The target is an Asp23/Gls24 family envelope stress response protein from Mycoplasma, possibly a single domain of it.

Target sequence: MYIDIEKNSKGNLKIESKVINRLVENVILSMTKISDPKNVSSSIYVLDENQLHILATIKIGDEKLQDLNINEDKIFKAIDKTINQTISMKPKNINISYIR

Starting antibody Fv, with VH and VL each numbered sequentially: VH: EVKLHQSGAELVNPGASVKISCKAPGYSIKNSYMEWVKQRPGHGLEWIGEIEAGSGETNYNEKFKDKATFTADTSSNTAYMQLSSLTSDDSAVYYCAKDGFYYWGQGTTVTVSS VL: DIELTQSPSSMYASLGERVTITCKASQDIEIYLNWFQQKPGKSPKTLIYHTSLLADGVPSRFSGSGSGQDYSLIISSLEFEDMGIYYCLQQDSEPYTFGGGTKLELK

Nothing here was tested in an assay, so every structure and every effect on binding is a model's prediction.

## Two glutamates and a tyrosine

VH E50 and VL E94 form salt bridges with target K38, while VL Y32 hydrogen-bonds to target N26 and rests against L29 and P37. What does VH E50M/VL Y32F/VL E94D do?

Computed binding drops sharply, and the model cannot place the antibody reliably. A lost charge, a lost hydroxyl or a shorter acid could each contribute. The starting design remains the parent sequence.

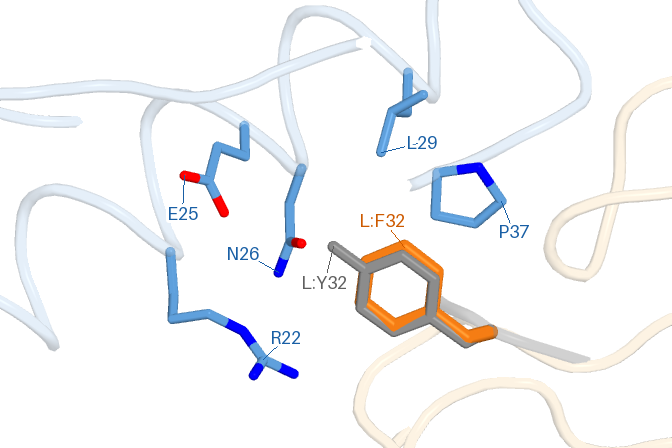
VL Y32F overlaid on the parent pose near target N26, L29 and P37, with the old side chain gray, the new one orange and target residues blue. Here and below, any dashes link polar atoms that lie close in one sampled model; some don't hold up in repeat predictions, and the text doesn't count them.

## VL position 31

VL I31 lies against target N26 and L29. How does VL I31K fare?

It is predicted to strengthen binding and joins the parent sequence. The lysine only grazes N26, but its neighbors adjust. VL Y32 gains contact with target R22, and VL H50 trades its hydrogen bond to the L29 backbone for one to N26, while VL E30 and Y32 each lose one to N26. Any benefit may come through this rearrangement.

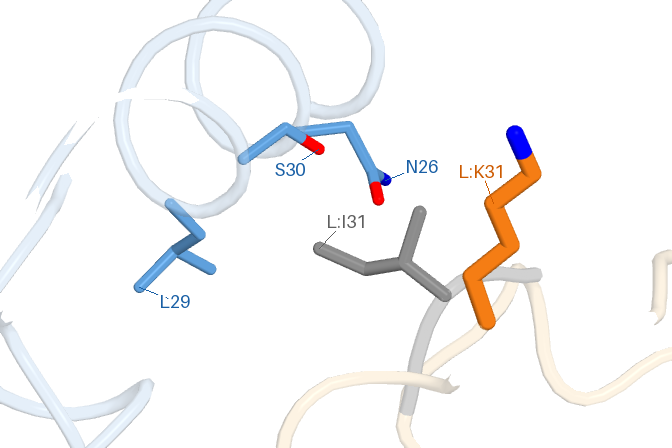
VL I31K beside target N26, L29 and S30.

## VH position 59

VH N59 just brushes target K38. Does VH N59G make a difference?

Computed binding holds level, and the parent sequence stays. Glycine makes no lasting contact, suggesting that the asparagine contributes little.

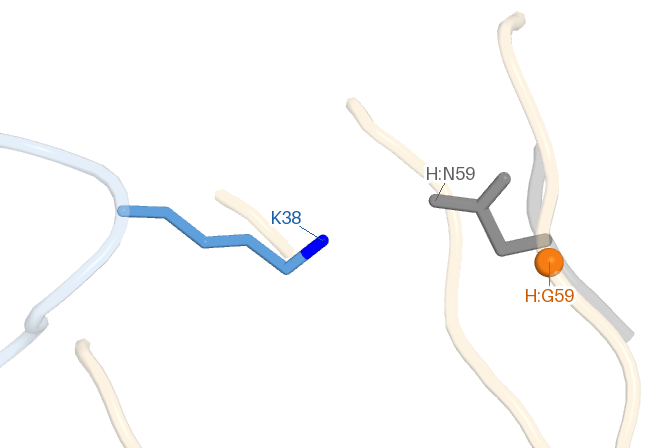
VH N59G near target K38.

## Two added positive charges

VH G54 has no stable contact, VL L53 leans on target S30, and VL E94 pairs with target K38. What follows from VH G54R/VL L53K/VL E94D?

The design is predicted to weaken binding greatly and is dropped. With no dependable pose to inspect, the loss cannot be traced to one substitution.

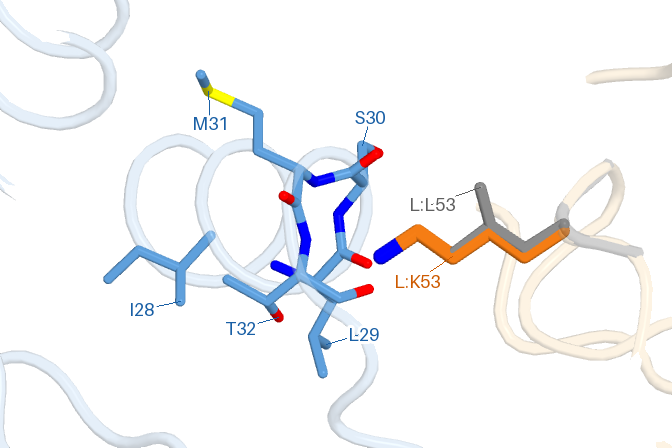
VL L53K overlaid on the parent pose near target L29, S30 and T32.

## A leucine isomer

VL L53 sits against target S30. Does moving its branch point with VL L53I matter?

Computed binding is essentially unchanged, so the leucine stays. Isoleucine keeps the S30 contact and seems an equivalent fit. Elsewhere, VH N31 gains a hydrogen bond to the backbone of target R100, with no evident benefit.

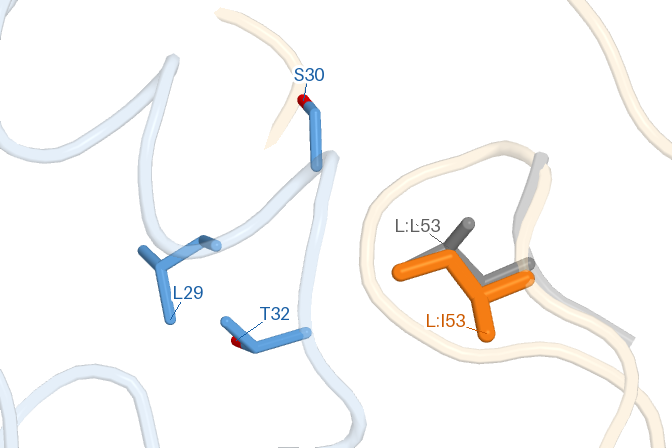
VL L53I beside target L29, S30 and T32.

## CDR-H1 and CDR-H3

VH N31, D99 and G100 make backbone hydrogen bonds with target K59, S35 and D36, respectively, and VH N31 also touches target G61 and R100. Can they accommodate VH N31S/D99Y/G100V?

Computed binding falls steeply, no credible pose emerges, and the parent sequence stands. Backbone bonds depend on loop shape, which bulkier side chains in CDR-H3 may distort, although none of these substitutions is tried alone.

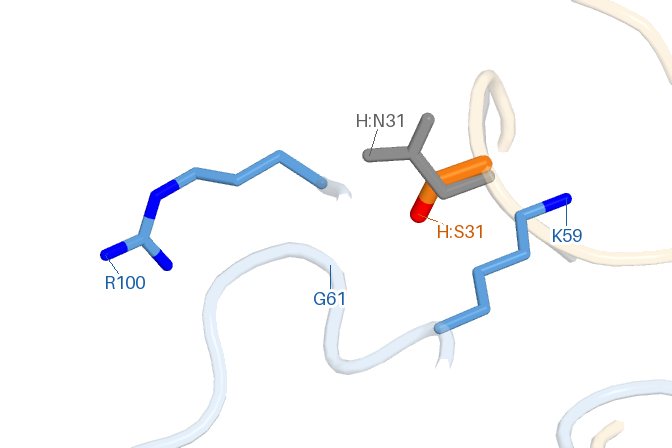
VH N31S overlaid on the parent pose near target K59, G61 and R100.

## An aromatic ring and two acids

VH Y102 contacts target S35, while VL D56 and E94 form salt bridges with target K33 and K38. What happens with VH Y102F/VL D56E/VL E94G?

This combination is predicted to weaken binding severely and is set aside. The antibody shifts, and none of the three new residues holds a steady contact. Disturbing several polar groups along one stretch of the target may be too much at once.

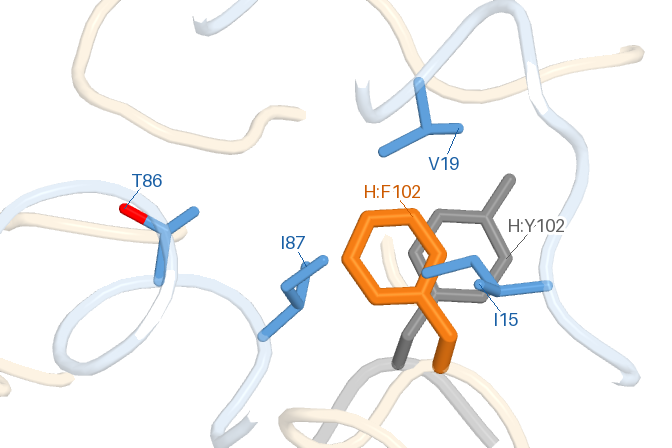
VH Y102F near target I15, V19, T86 and I87, with the parent laid onto the variant's pose.

## VL position 53 with two VH sites

VH K30 and S55 make no lasting contact, and VL L53 touches target S30. Where does VH K30T/VH S55N/VL L53K lead?

Computed binding goes up, and all three substitutions enter the parent sequence. The VH positions still lack steady contacts. VL K53 lies along target L29 and S30 and hydrogen-bonds to the backbone of L29, T32 and I34.

A lysine's amino group suits the carbonyl oxygens exposed where a helix ends, an interaction unavailable to leucine or isoleucine. That is a plausible source of the gain, though it is not isolated. The earlier loss with VL L53K probably involved the accompanying substitutions.

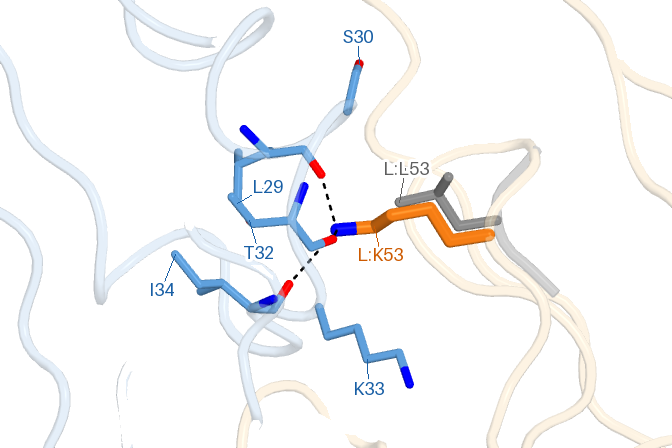
VL L53K with target L29, S30, T32, K33 and I34.

## Around target K33 and K59

VH N31 makes a backbone hydrogen bond with target K59 and touches R100. VL Y49 bonds to the backbone of target K33 and contacts S35, and VL D56 pairs with K33. What comes of VH N31Q/VL Y49S/VL D56V?

Computed binding goes far down, leaving the parent sequence in place. VH Q31 keeps the backbone bond and the R100 contact, but both new VL residues lose touch with the target. Giving up a ring and a charge around K33 is the likelier cause.

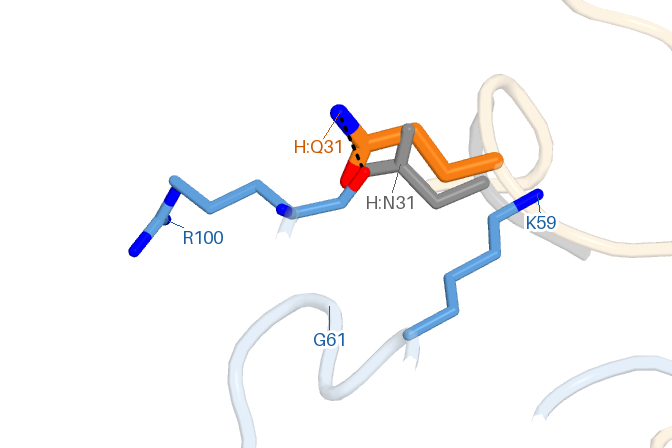
VH N31Q near target K59, G61 and R100.

## VL position 32

VL Y32 rests on target L29 and P37. Can the smaller amide of VL Y32N stand in?

This single substitution is predicted to weaken binding drastically and is rejected. The antibody adopts another pose, in which the asparagine skims target M31 and A78. The broad ring probably anchors the original arrangement by covering nonpolar leucine and proline surfaces.

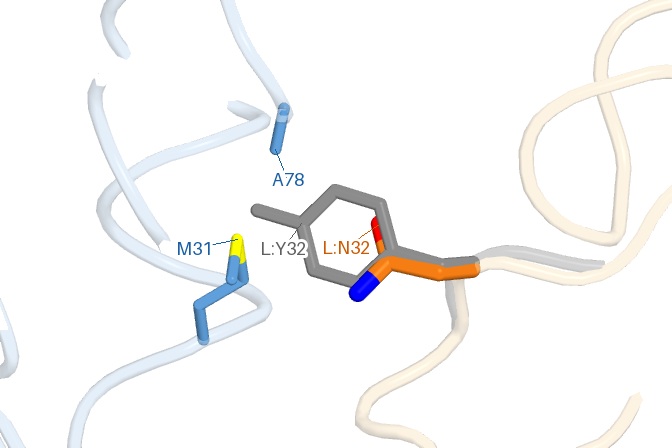
VL Y32N near target M31 and A78, with the parent laid onto the variant's pose.

## VH position 52

VH E52 forms a salt bridge with target K59. What does neutralizing it with VH E52Q do?

Computed binding hardly moves, and the parent sequence is retained. Glutamine makes only faint contact with K59, so this salt bridge appears dispensable, perhaps because water competes for both charges.

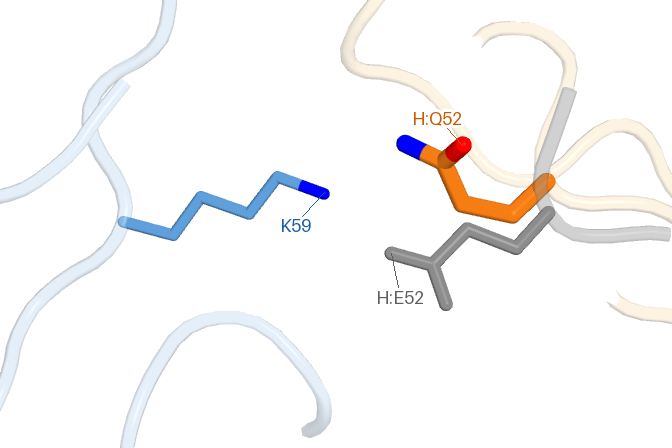
VH E52Q beside target K59.

## Three glutamates

VH E57 has no steady partner. VL E30 forms a salt bridge with target R22 and a backbone hydrogen bond with N26, and VL E94 pairs with target K38. How does VH E57T/VL E30T/VL E94D compare?

The trio is predicted to strengthen binding and becomes part of the parent sequence. VL T30 hydrogen-bonds to R22 and keeps the backbone bond to N26. VH T57 and VL D94 make no stable contact, while VH N31 gains one with target G61.

The contacts do not readily explain a gain that costs two salt bridges. They do suggest that neither bridge is essential, and that VL E94D alone does not account for the earlier losses.

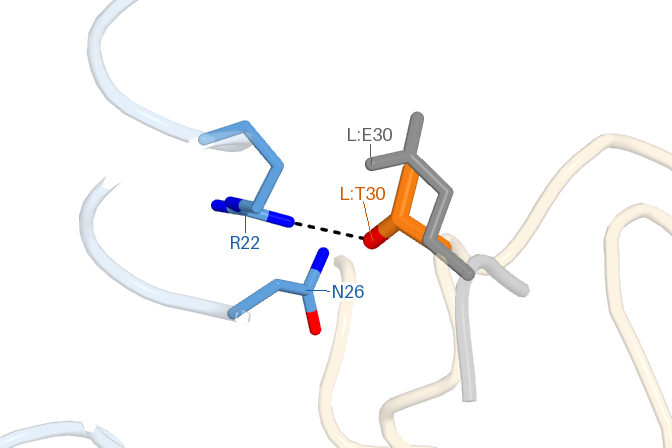
VL E30T beside target R22 and N26.

## VL position 50

VL H50 hydrogen-bonds to target N26 and lies against L29. What if VL H50F swaps the ring?

Computed binding plunges, so the histidine stays. The antibody docks differently, with the phenylalanine against target V27 and S30. Phenylalanine is larger and cannot form the side-chain hydrogen bond, and either difference could unsettle the fit.

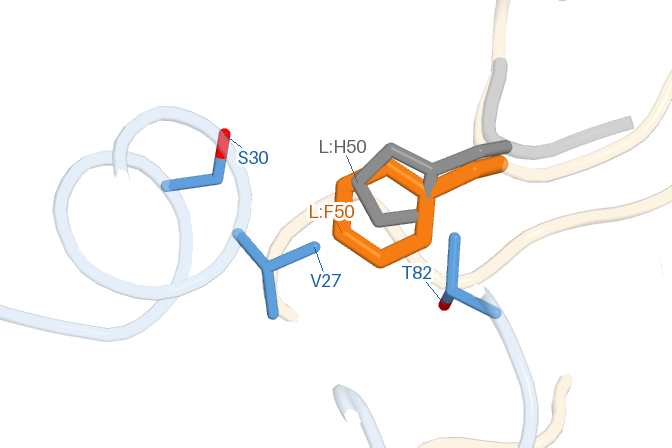
VL H50F near target V27, S30 and T82, with the parent laid onto the variant's pose.

## A serine and two tyrosines

VH S28 and VL Y96 lightly touch target D62 and K38, respectively, and VL Y49 contacts target S35. What is the effect of VH S28D/VL Y49R/VL Y96N?

Computed binding goes down, and the design is not kept. VH D28 sits near the like-charged D62, and VL N96 loses contact. VL R49 hydrogen-bonds to the target backbone at L29, T32, K33 and I34, while VL K53 loses its bonds to L29 and T32 and gains one to S30. The two cations may compete for the same carbonyls, and repulsion from D62 could add to the cost.

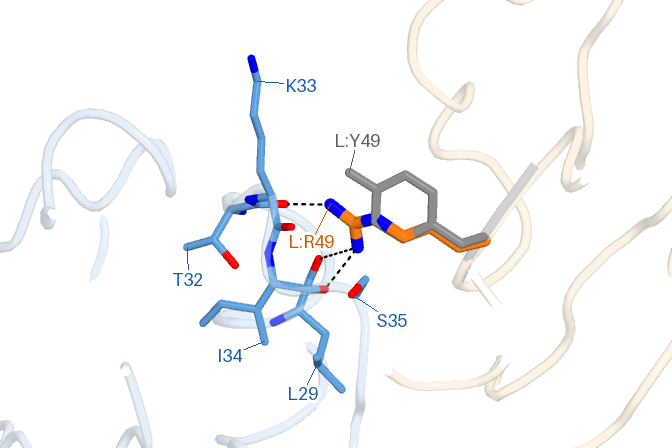
VL Y49R with target L29, T32, K33, I34 and S35.

## An aspartate and added rings

VH N31 contacts target K59, G61 and R100. VL T30 hydrogen-bonds to target R22 and N26, and VL H50 meets N26 and L29. How does VH N31D/VL T30Y/VL H50Y turn out?

It is predicted to weaken binding markedly, and the parent sequence stands. VH D31 gains a salt bridge with R100 but lies close to target D62. VL Y30 loses the hydrogen bond to R22. VL Y50 bonds to N26 and spreads over L29 and S30, while VL K53 loses its hold on L29.

Crowding by a larger ring at VL 50 would fit both this result and VL H50F, though the other substitutions may share responsibility.

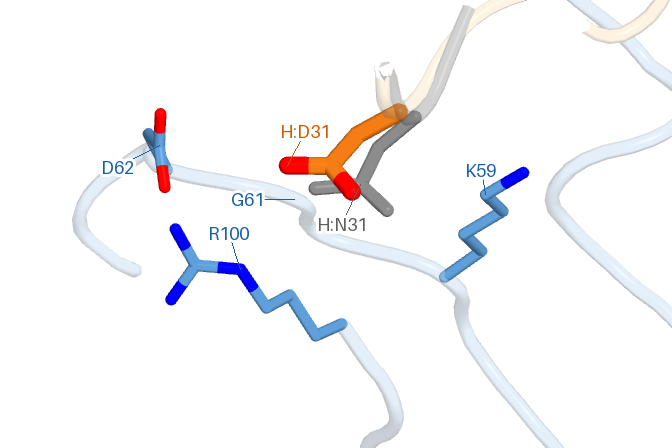
VH N31D among target K59, G61, D62 and R100.

## Around target P37 and K38

VH Y33 lies against target K38, and VH E35 pairs with it while sitting near the like-charged target D36. VL Y32 now hydrogen-bonds to target R22 and covers L29 and P37. What does VH Y33F/VH E35Q/VL Y32E bring?

Computed binding falls heavily, with no trustworthy pose, and the design is discarded. Any relief of repulsion from D36 may be outweighed by losing the K38 salt bridge and the VL Y32 ring.

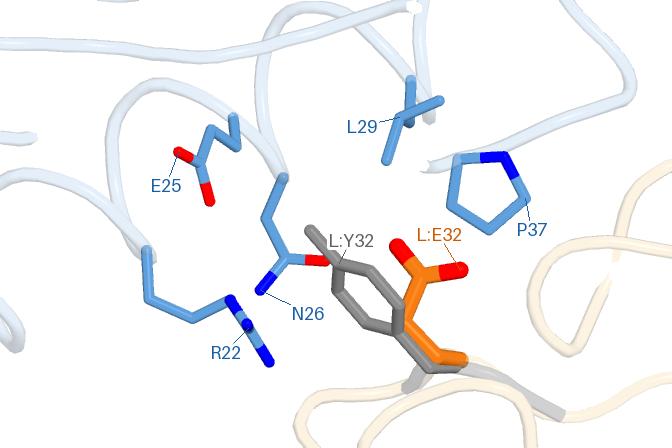
VL Y32E overlaid on the parent pose near target R22, L29 and P37.

## Three nonpolar replacements

VH D99 makes a backbone hydrogen bond with target S35, VL Y32 engages target R22, L29 and P37, and VL Q91 touches P37. How does the site respond to VH D99L/VL Y32F/VL Q91L?

The model finds no reliable pose, and computed binding goes sharply down. These substitutions are dropped too. Their polar groups may support the interface or the antibody's own loops, but the effects cannot be separated.

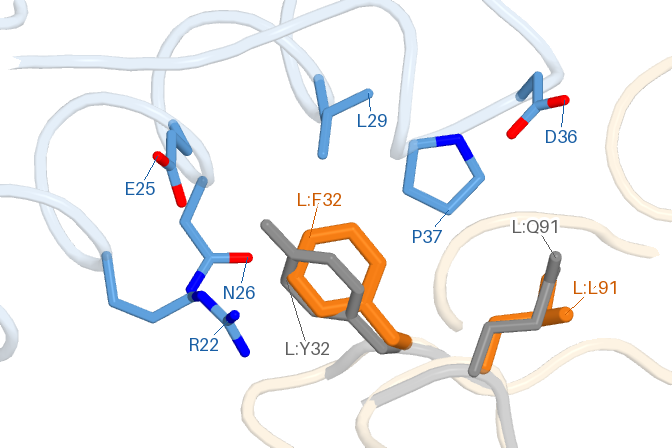
VL Y32F/Q91L overlaid on the parent pose near target R22, L29, D36 and P37.

## What the predictions favor

The best design carries VH K30T/S55N/E57T and VL E30T/I31K/L53K/E94D. It is predicted to bind far more strongly than the starting antibody, with a confidently modelled interface.

Final sequence: VH: EVKLHQSGAELVNPGASVKISCKAPGYSITNSYMEWVKQRPGHGLEWIGEIEAGNGTTNYNEKFKDKATFTADTSSNTAYMQLSSLTSDDSAVYYCAKDGFYYWGQGTTVTVSS VL: DIELTQSPSSMYASLGERVTITCKASQDITKYLNWFQQKPGKSPKTLIYHTSKLADGVPSRFSGSGSGQDYSLIISSLEFEDMGIYYCLQQDSDPYTFGGGTKLELK

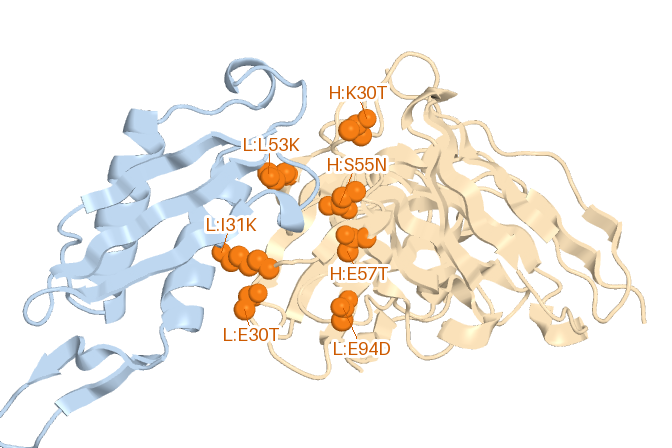
The final complex, with the target pale blue, the binder pale orange and side chains that differ from the start as orange spheres.

The predictions favor a tyrosine at VL 32 covering target L29 and P37, and a compact, hydrogen-bonding histidine at VL 50 facing target N26. These have the clearest support, since single substitutions at either position change the pose. Lysine is preferred over isoleucine at VL 31. Within combined designs, lysine at VL 53 suits the target backbone at L29, T32 and I34, and threonine at VL 30 suffices beside target R22.

The modelled interface also retains salt bridges from VH E35 and E50 to target K38, VL D56 to target K33, and VL D92 to target R22. VH D99 and G100 make backbone bonds with target S35 and D36, with VL Y49 and VH Y102 against S35. Their individual importance is untested, while VH 52 and 59 appear tolerant.

The predictions discourage removing the ring at VL 32 or enlarging the one at VL 50. More tentatively, they argue against bulk at VH 99 and 100, a second cation competing with VL K53, new acids near target D62, and stripping several polar contacts at once.